# Nanobody variants against a Pseudomonas DUF1652 domain-containing protein

Target, a DUF1652 domain-containing protein from Pseudomonas: MTTPRMIANSFRNYLAGYDCLVSISDTHEVTLQFSSHVNPQENITIPGVALDLLANDEAVRRMSEVLHDEFALLLAGARRTPRIGRACS

Starting nanobody, numbered sequentially along the chain: QWQLVESGGGLVQAGGSLRLSCTASGFDLIFMRVGWYRQTAGNEREWVAFITSAGSTNYADSVKGRFTISRDNAKNTVYLQMNSLKPEDTAVYYCAAGFIEGHYDSWGQGTPVTVSS

Predicted complex (target, then binder):
Amino acid sequence: MTTPRMIANSFRNYLAGYDCLVSISDTHEVTLQFSSHVNPQENITIPGVALDLLANDEAVRRMSEVLHDEFALLLAGARRTPRIGRACS
Amino acid sequence: QWQLVESGGGLVQAGGSLRLSCTASGFDLIFMRVGWYRQTAGNEREWVAFITSAGSTNYADSVKGRFTISRDNAKNTVYLQMNSLKPEDTAVYYCAAGFIEGHYDSWGQGTPVTVSS
């Protein structure tokens, strides 16, 4: 059984230096909130992740690899004004 | 190294169809949100459609009912099926992948689509 606490603990194992808060919607979509231990104002909210893709520790490890590659870009983007191109949720 | 490659663009008559593909290499697209955008010269990129990691889709009003976004996670690919094309759909089409709505840091080079009347 996969809970928000179990998912968050798994992400903390693979993404050292970040706290992780996990929420799961009634439609089984996961929202991940990461915040930096060093700079707490640096935070990222990632919505719309399928719960089934986070079903075990190996799945979280795989996603953490992608997140690790993107964190510098995500944090830089989060500090900037919204991108000129529009996106819809 | 992260790469997104669009393909499937070209010249088509009004009323025709095209299917665009966006394939990722160097990373797993399965965890990411993917959006399609289009741009004409001198204008900002216009959002067309997105698909979430969970498979939820949304479309700009101008393309609803004509365009369909889908994903094939086994092929690390997202598709945009474009039907009933109009001359106003003429643009360079870009796919983008990221984790945050409106904040895409990985973009393709674009694939041009021309719809002639």

All structures and outcomes here come from computation, and none has been measured by experiment.

## 1. Serine 56 to glutamine

Changing the binder's serine 56 to glutamine is computed to be flat for binding against the starting design, which remains the parent. In CDR2, Ser56 hydrogen bonds to target Glu29. Glutamine keeps that bond and adds packing, but the pose shifts and binder Trp2 loses its hydrogen bond to target Asp69.

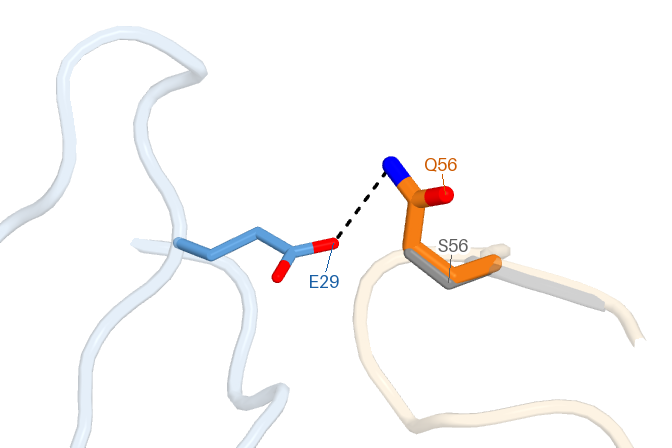
Serine 56 (gray, overlaid on the new pose) to glutamine (orange), with target Glu29 (blue). In every panel, a dashed line is a polar contact in that particular model; the discussion ignores those that don't recur across predictions.

## 2. Isoleucine 30 to leucine

With isoleucine 30 changed to leucine, the binder is predicted to grip the target just as tightly. Ile30, in CDR1, only grazes target Leu53, whereas leucine rests against it. As the pose adjusts, binder Trp2 loses target Val66 and Asp69, which may offset the gain.

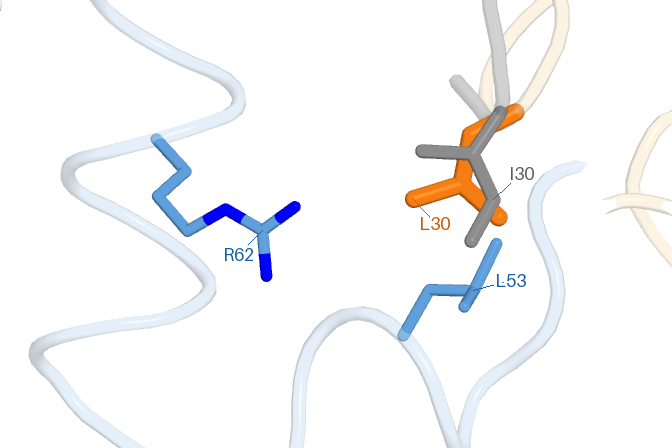
Isoleucine 30 to leucine, with target Leu53 and Arg62.

## 3. Phenylalanine 50 to tryptophan

For phenylalanine 50 to tryptophan, predicted affinity matches the parent's. Phe50, in CDR2, lies against target Ser89, while the larger ring finds no stable partner. That particular contact therefore seems dispensable.

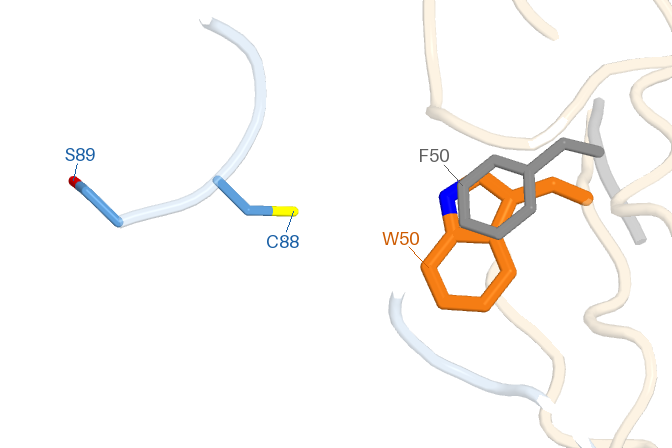
Phenylalanine 50 to tryptophan, with target Cys88 and Ser89.

## 4. Glutamate 101 to phenylalanine

The glutamate 101 to phenylalanine variant is modelled as a weaker binder than the parent. Glu101, in CDR3, touches target Ser89. The variant cannot be placed reliably on the target, so its contacts offer no explanation, though a bulky hydrophobic ring may be a poor substitute for a flexible, charged side chain here.

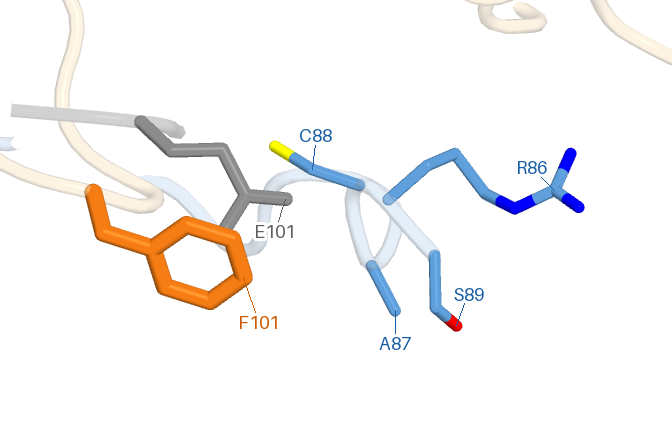
Glutamate 101 to phenylalanine, with target Arg86, Ala87, Cys88 and Ser89.

## 5. Serine 56 to arginine

Under serine 56 to arginine, the binder's predicted affinity does not move. The hydrogen bond to target Glu29 becomes a salt bridge, while binder Trp2 loses its bond to target Asp69. Pairing charges costs desolvation and side-chain freedom, which may cancel the attraction.

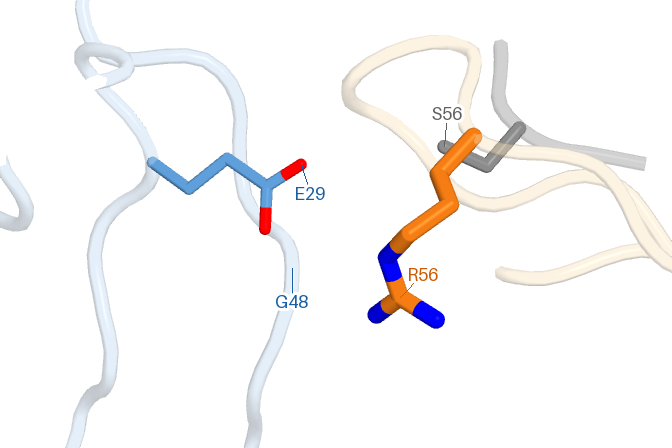
Serine 56 to arginine, with target Glu29 and Gly48.

## 6. Phenylalanine 31 to leucine

After phenylalanine 31 to leucine, the modelled interface is less stable. Phe31, in CDR1, sits against target Leu53, Arg62 and Met63, and the leucine variant has no dependable pose. Leucine is still hydrophobic, so this patch probably needs the size or flat face of a ring.

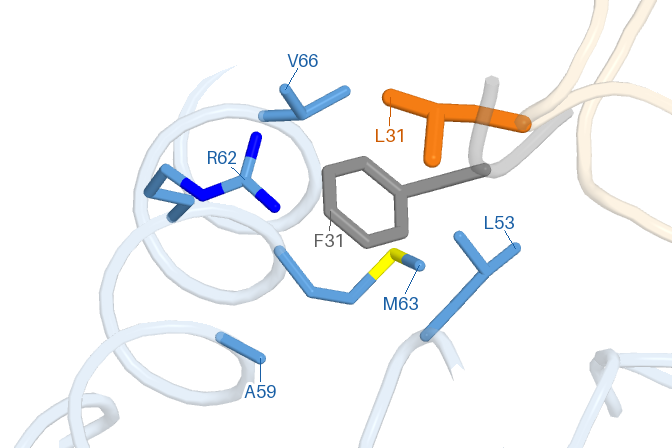
Phenylalanine 31 to leucine, with target Leu53, Arg62, Met63 and Val66.

## 7. Aspartate 28 to glycine

Computed against the parent, aspartate 28 to glycine is neutral for binding. CDR1 gives up a salt bridge to target Arg62, and in the shifted pose binder Trp2 loses target Val66 and Asp69. Binder Thr52 and Glu101 pick up target Gly48 and Pro47, respectively. The salt bridge appears either minor or easily compensated.

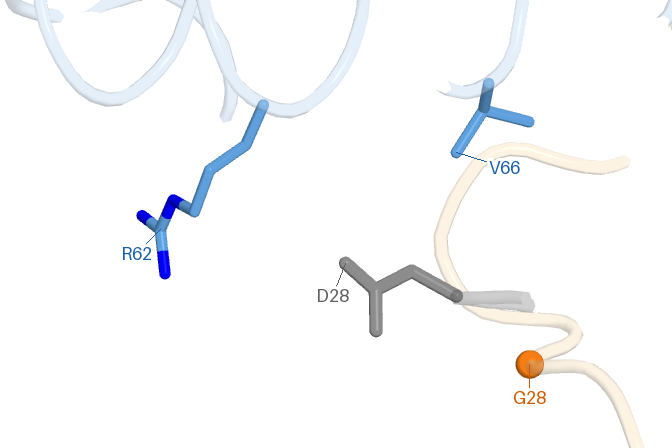
Aspartate 28 to glycine, with target Arg62 and Val66.

## 8. Phenylalanine 31 to tyrosine

With phenylalanine 31 changed to tyrosine, the binder is predicted to grip the target far more tightly, and this variant becomes the parent. The ring keeps target Leu53 and Met63 and trades Arg62 for Val66. The pose shifts, bringing binder Thr52 against target Gly48, while binder Asp28 loses its salt bridge and Trp2 loses some contacts.

Tyrosine plausibly seats the ring better on this hydrophobic, helical surface. No hydrogen bond to the target is seen for its hydroxyl, so the contacts only partly explain a gain this large.

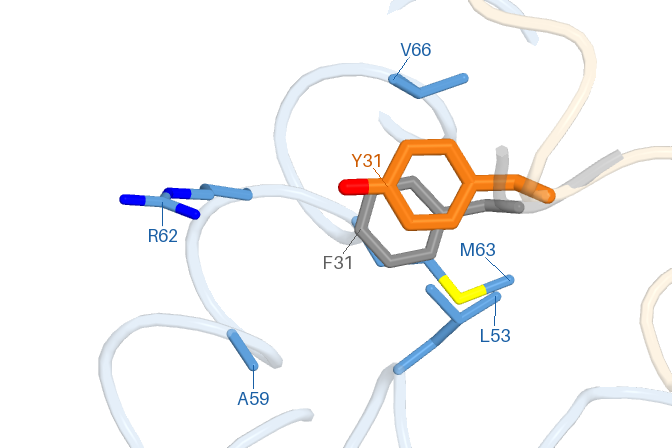
Phenylalanine 31 to tyrosine, with target Leu53, Arg62, Met63 and Val66.

## 9. Serine 53 to glutamate

For serine 53 to glutamate, predicted affinity falls far below that of the Tyr31 parent. Ser53, in CDR2, makes a backbone-to-backbone hydrogen bond with target Gly48, and no trustworthy pose emerges with glutamate. Such a close approach of main chains probably leaves little room for a long, charged side chain.

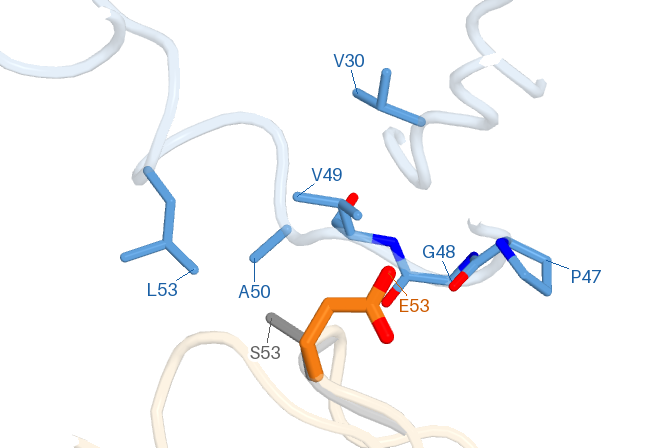
Serine 53 to glutamate, overlaid on the parent's pose, with target Pro47, Gly48, Val49 and Ala50.

## 10. Alanine 54 to aspartate

The alanine 54 to aspartate variant is expected to be a much weaker binder. Ala54, also in CDR2, nestles against target Glu29 and Ala50, and its backbone bonds to that of target Gly48. The variant's placement is uncertain, but aspartate would likely crowd this spot and put a negative charge beside Glu29.

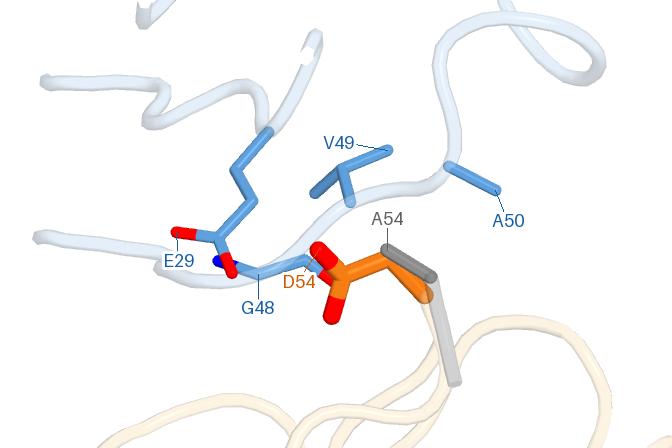
Alanine 54 to aspartate, with target Glu29, Gly48 and Ala50.

## 11. Serine 56 to threonine

Under serine 56 to threonine, computed affinity stays where it is. Both side chains carry a hydroxyl and both hydrogen bond to target Glu29, so the extra methyl group seems to be tolerated without contributing.

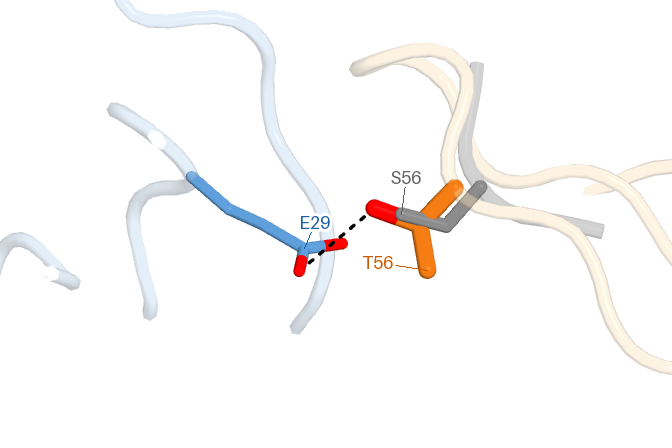
Serine 56 to threonine, with target Glu29.

## 12. Aspartate 105 to tyrosine

After aspartate 105 to tyrosine, the interface is predicted to be less stable. Asp105, in CDR3, holds its negative charge close to target Glu70. Tyrosine removes that repulsion and both hydrogen bonds to and packs against Glu70, so the contacts alone do not explain the loss. The pose shifts, perhaps to accommodate the large ring.

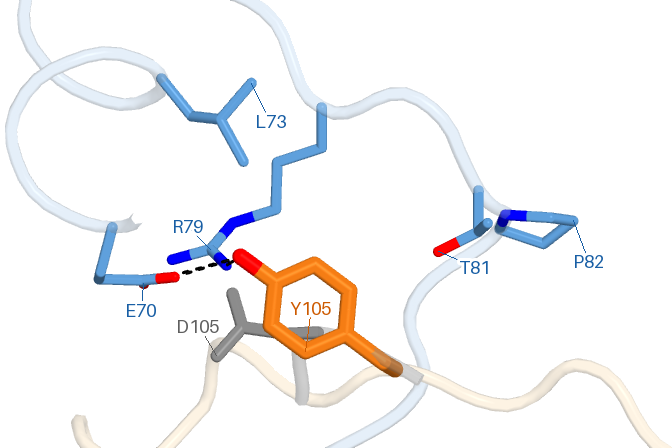
Aspartate 105 to tyrosine, with target Glu70 and Leu73.

## 13. Phenylalanine 99 to valine

Phenylalanine 99 to valine is computed to be positive for binding and is carried forward alongside Tyr31. Phe99, in CDR3, contacts target Ile46, Val66, Leu67 and Glu70, of which valine keeps only Ile46 and Glu70.

In the new pose, however, binder Ile100 reaches target Glu70 and Phe71, and binder Thr52 gains a hydrogen bond to target Glu29. The smaller residue may let its neighbours settle more closely, so a change is best judged across the whole interface.

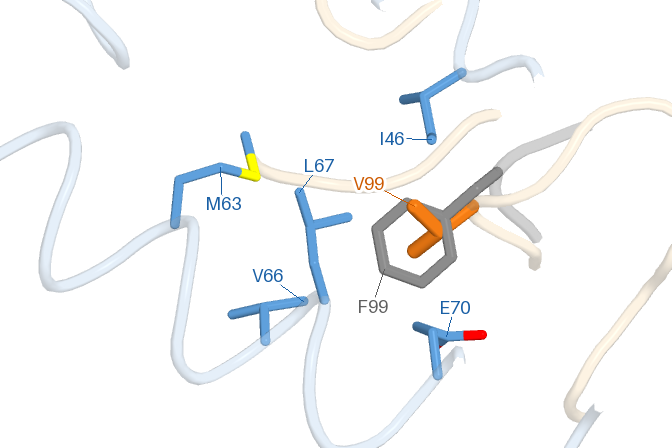
Phenylalanine 99 to valine, with target Ile46, Val66, Leu67 and Glu70.

## 14. Serine 56 to arginine

With serine 56 changed to arginine on the Tyr31 and Val99 parent, the modelled grip is just as tight. Arginine again replaces the hydrogen bond to target Glu29 with a salt bridge, now with added packing and a shifted pose. The charge pair thus shows no net benefit in either background.

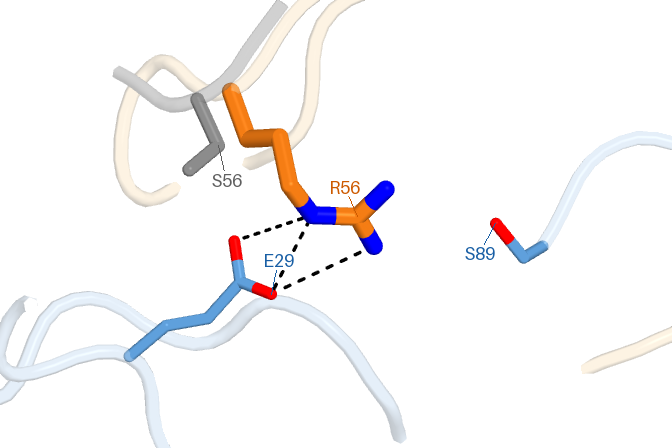
Serine 56 to arginine, with target Glu29 and Ser89.

## 15. Threonine 52 to valine

For threonine 52 to valine, predicted affinity is level with the parent's. Valine has a similar shape and preserves this CDR2 residue's contact with target Gly48, but lacks the hydroxyl to bond with target Glu29. That hydrogen bond probably contributes little.

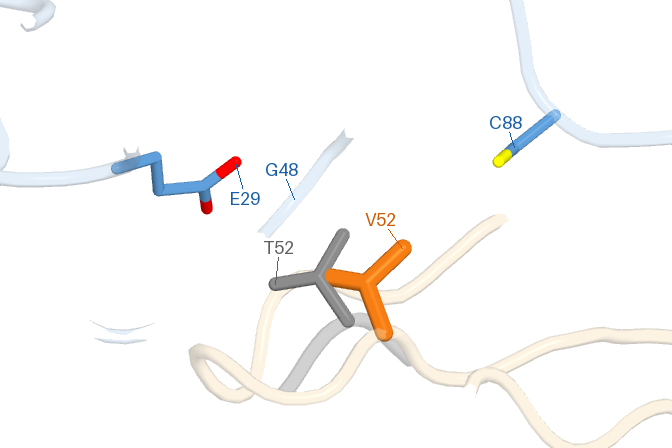
Threonine 52 to valine, with target Glu29 and Gly48.

## 16. Aspartate 105 to serine

The aspartate 105 to serine variant is predicted to be a stronger binder and becomes the parent, retaining Tyr31 and Val99. A like-charge pairing with target Glu70 gives way to a hydrogen bond. Binder Trp47 and Phe50 also gain contact with target Cys88, while binder Val99 loses target Ile46. Serine plausibly relieves the repulsion without tyrosine's bulk, although the two are tested on different parents.

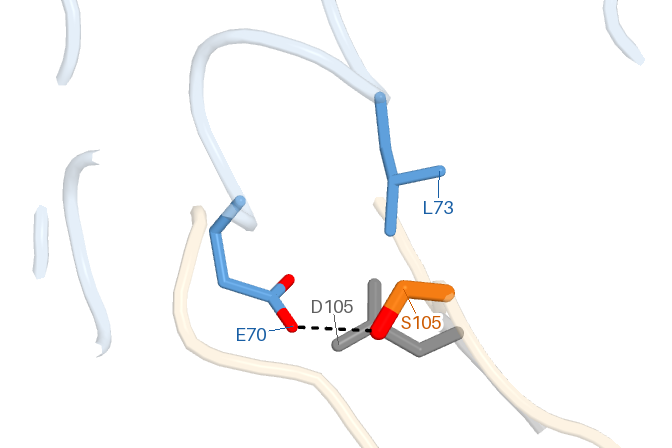
Aspartate 105 to serine, with target Glu70 and Leu73.

## 17. Serine 105 to leucine

Under serine 105 to leucine, predicted affinity moves sharply downward. The hydrogen bond to target Glu70 becomes plain packing, and new contacts from binder Arg33 and Val99 to target Pro47 and Ile46 do not make up for it. Leucine may cover the carboxylate without offering a polar partner. Together with the tyrosine result, this suggests that both size and polarity matter here.

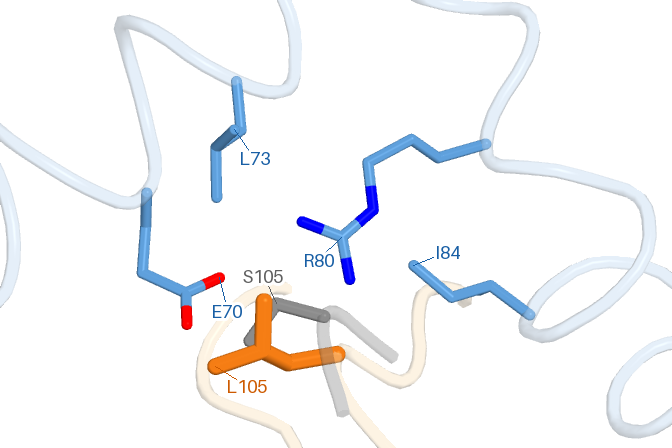
Serine 105 to leucine, with target Glu70 and Leu73.

## 18. Threonine 52 to tyrosine

After threonine 52 to tyrosine, the modelled interface is about as stable as before, and the parent is kept. Tyrosine loses the hydrogen bond to target Glu29 but lies against target Pro47 as well as Gly48. Binder Ser53 also gains a hydrogen bond to the Gly48 backbone, and the exchanges appear to balance.

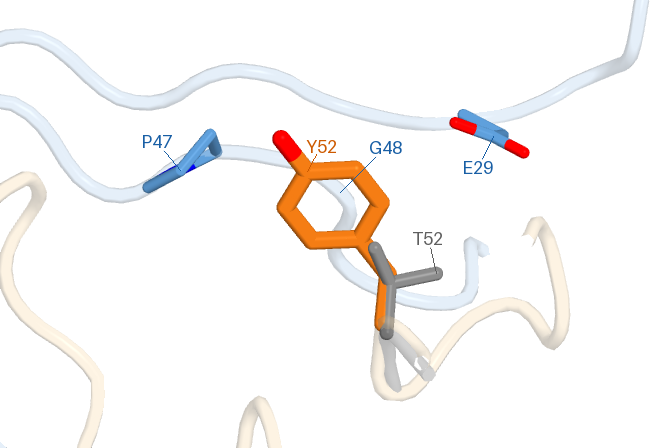
Threonine 52 to tyrosine, with target Glu29, Pro47 and Gly48.

## What this target wants from a binder

The best design combines phenylalanine 31 to tyrosine, phenylalanine 99 to valine and aspartate 105 to serine. It is predicted to bind far better than the start, with a confidently modelled interface.

Its sequence: QWQLVESGGGLVQAGGSLRLSCTASGFDLIYMRVGWYRQTAGNEREWVAFITSAGSTNYADSVKGRFTISRDNAKNTVYLQMNSLKPEDTAVYYCAAGVIEGHYSSWGQGTPVTVSS

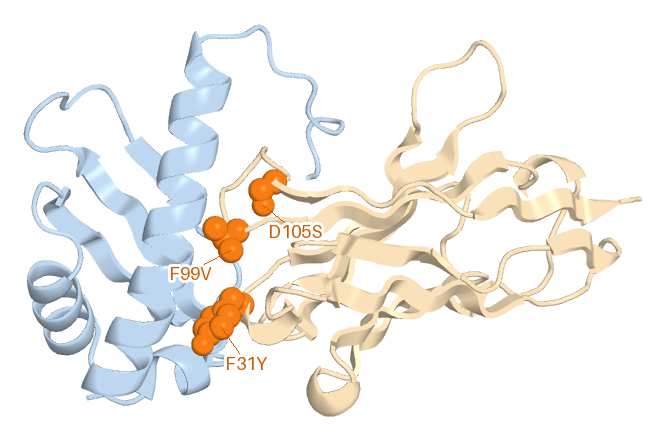
The final complex, with the target in pale blue, the binder in pale orange and binder Tyr31, Val99 and Ser105 as orange spheres.

The predictions favor an aromatic residue at binder position 31, with tyrosine well ahead of phenylalanine, against target Leu53, Met63 and Val66. In CDR3 they favor a compact valine at 99, with Ile100 beside it covering target Ile44, Glu70, Phe71 and Leu74. Position 105 does best with a small, neutral hydrogen-bonding side chain facing target Glu70. In CDR2, small residues at 53 and 54 appear to suit the backbone bonds to target Gly48.

Binder positions 28, 30, 50, 52 and 56 tolerate the changes tried, with no predicted gain. The predictions argue against acidic residues at 53, 54 or 105, leucine at 31, and bulky side chains at 105. They also disfavor phenylalanine in place of Glu101, whose backbone pairs with target Thr45 in the final design.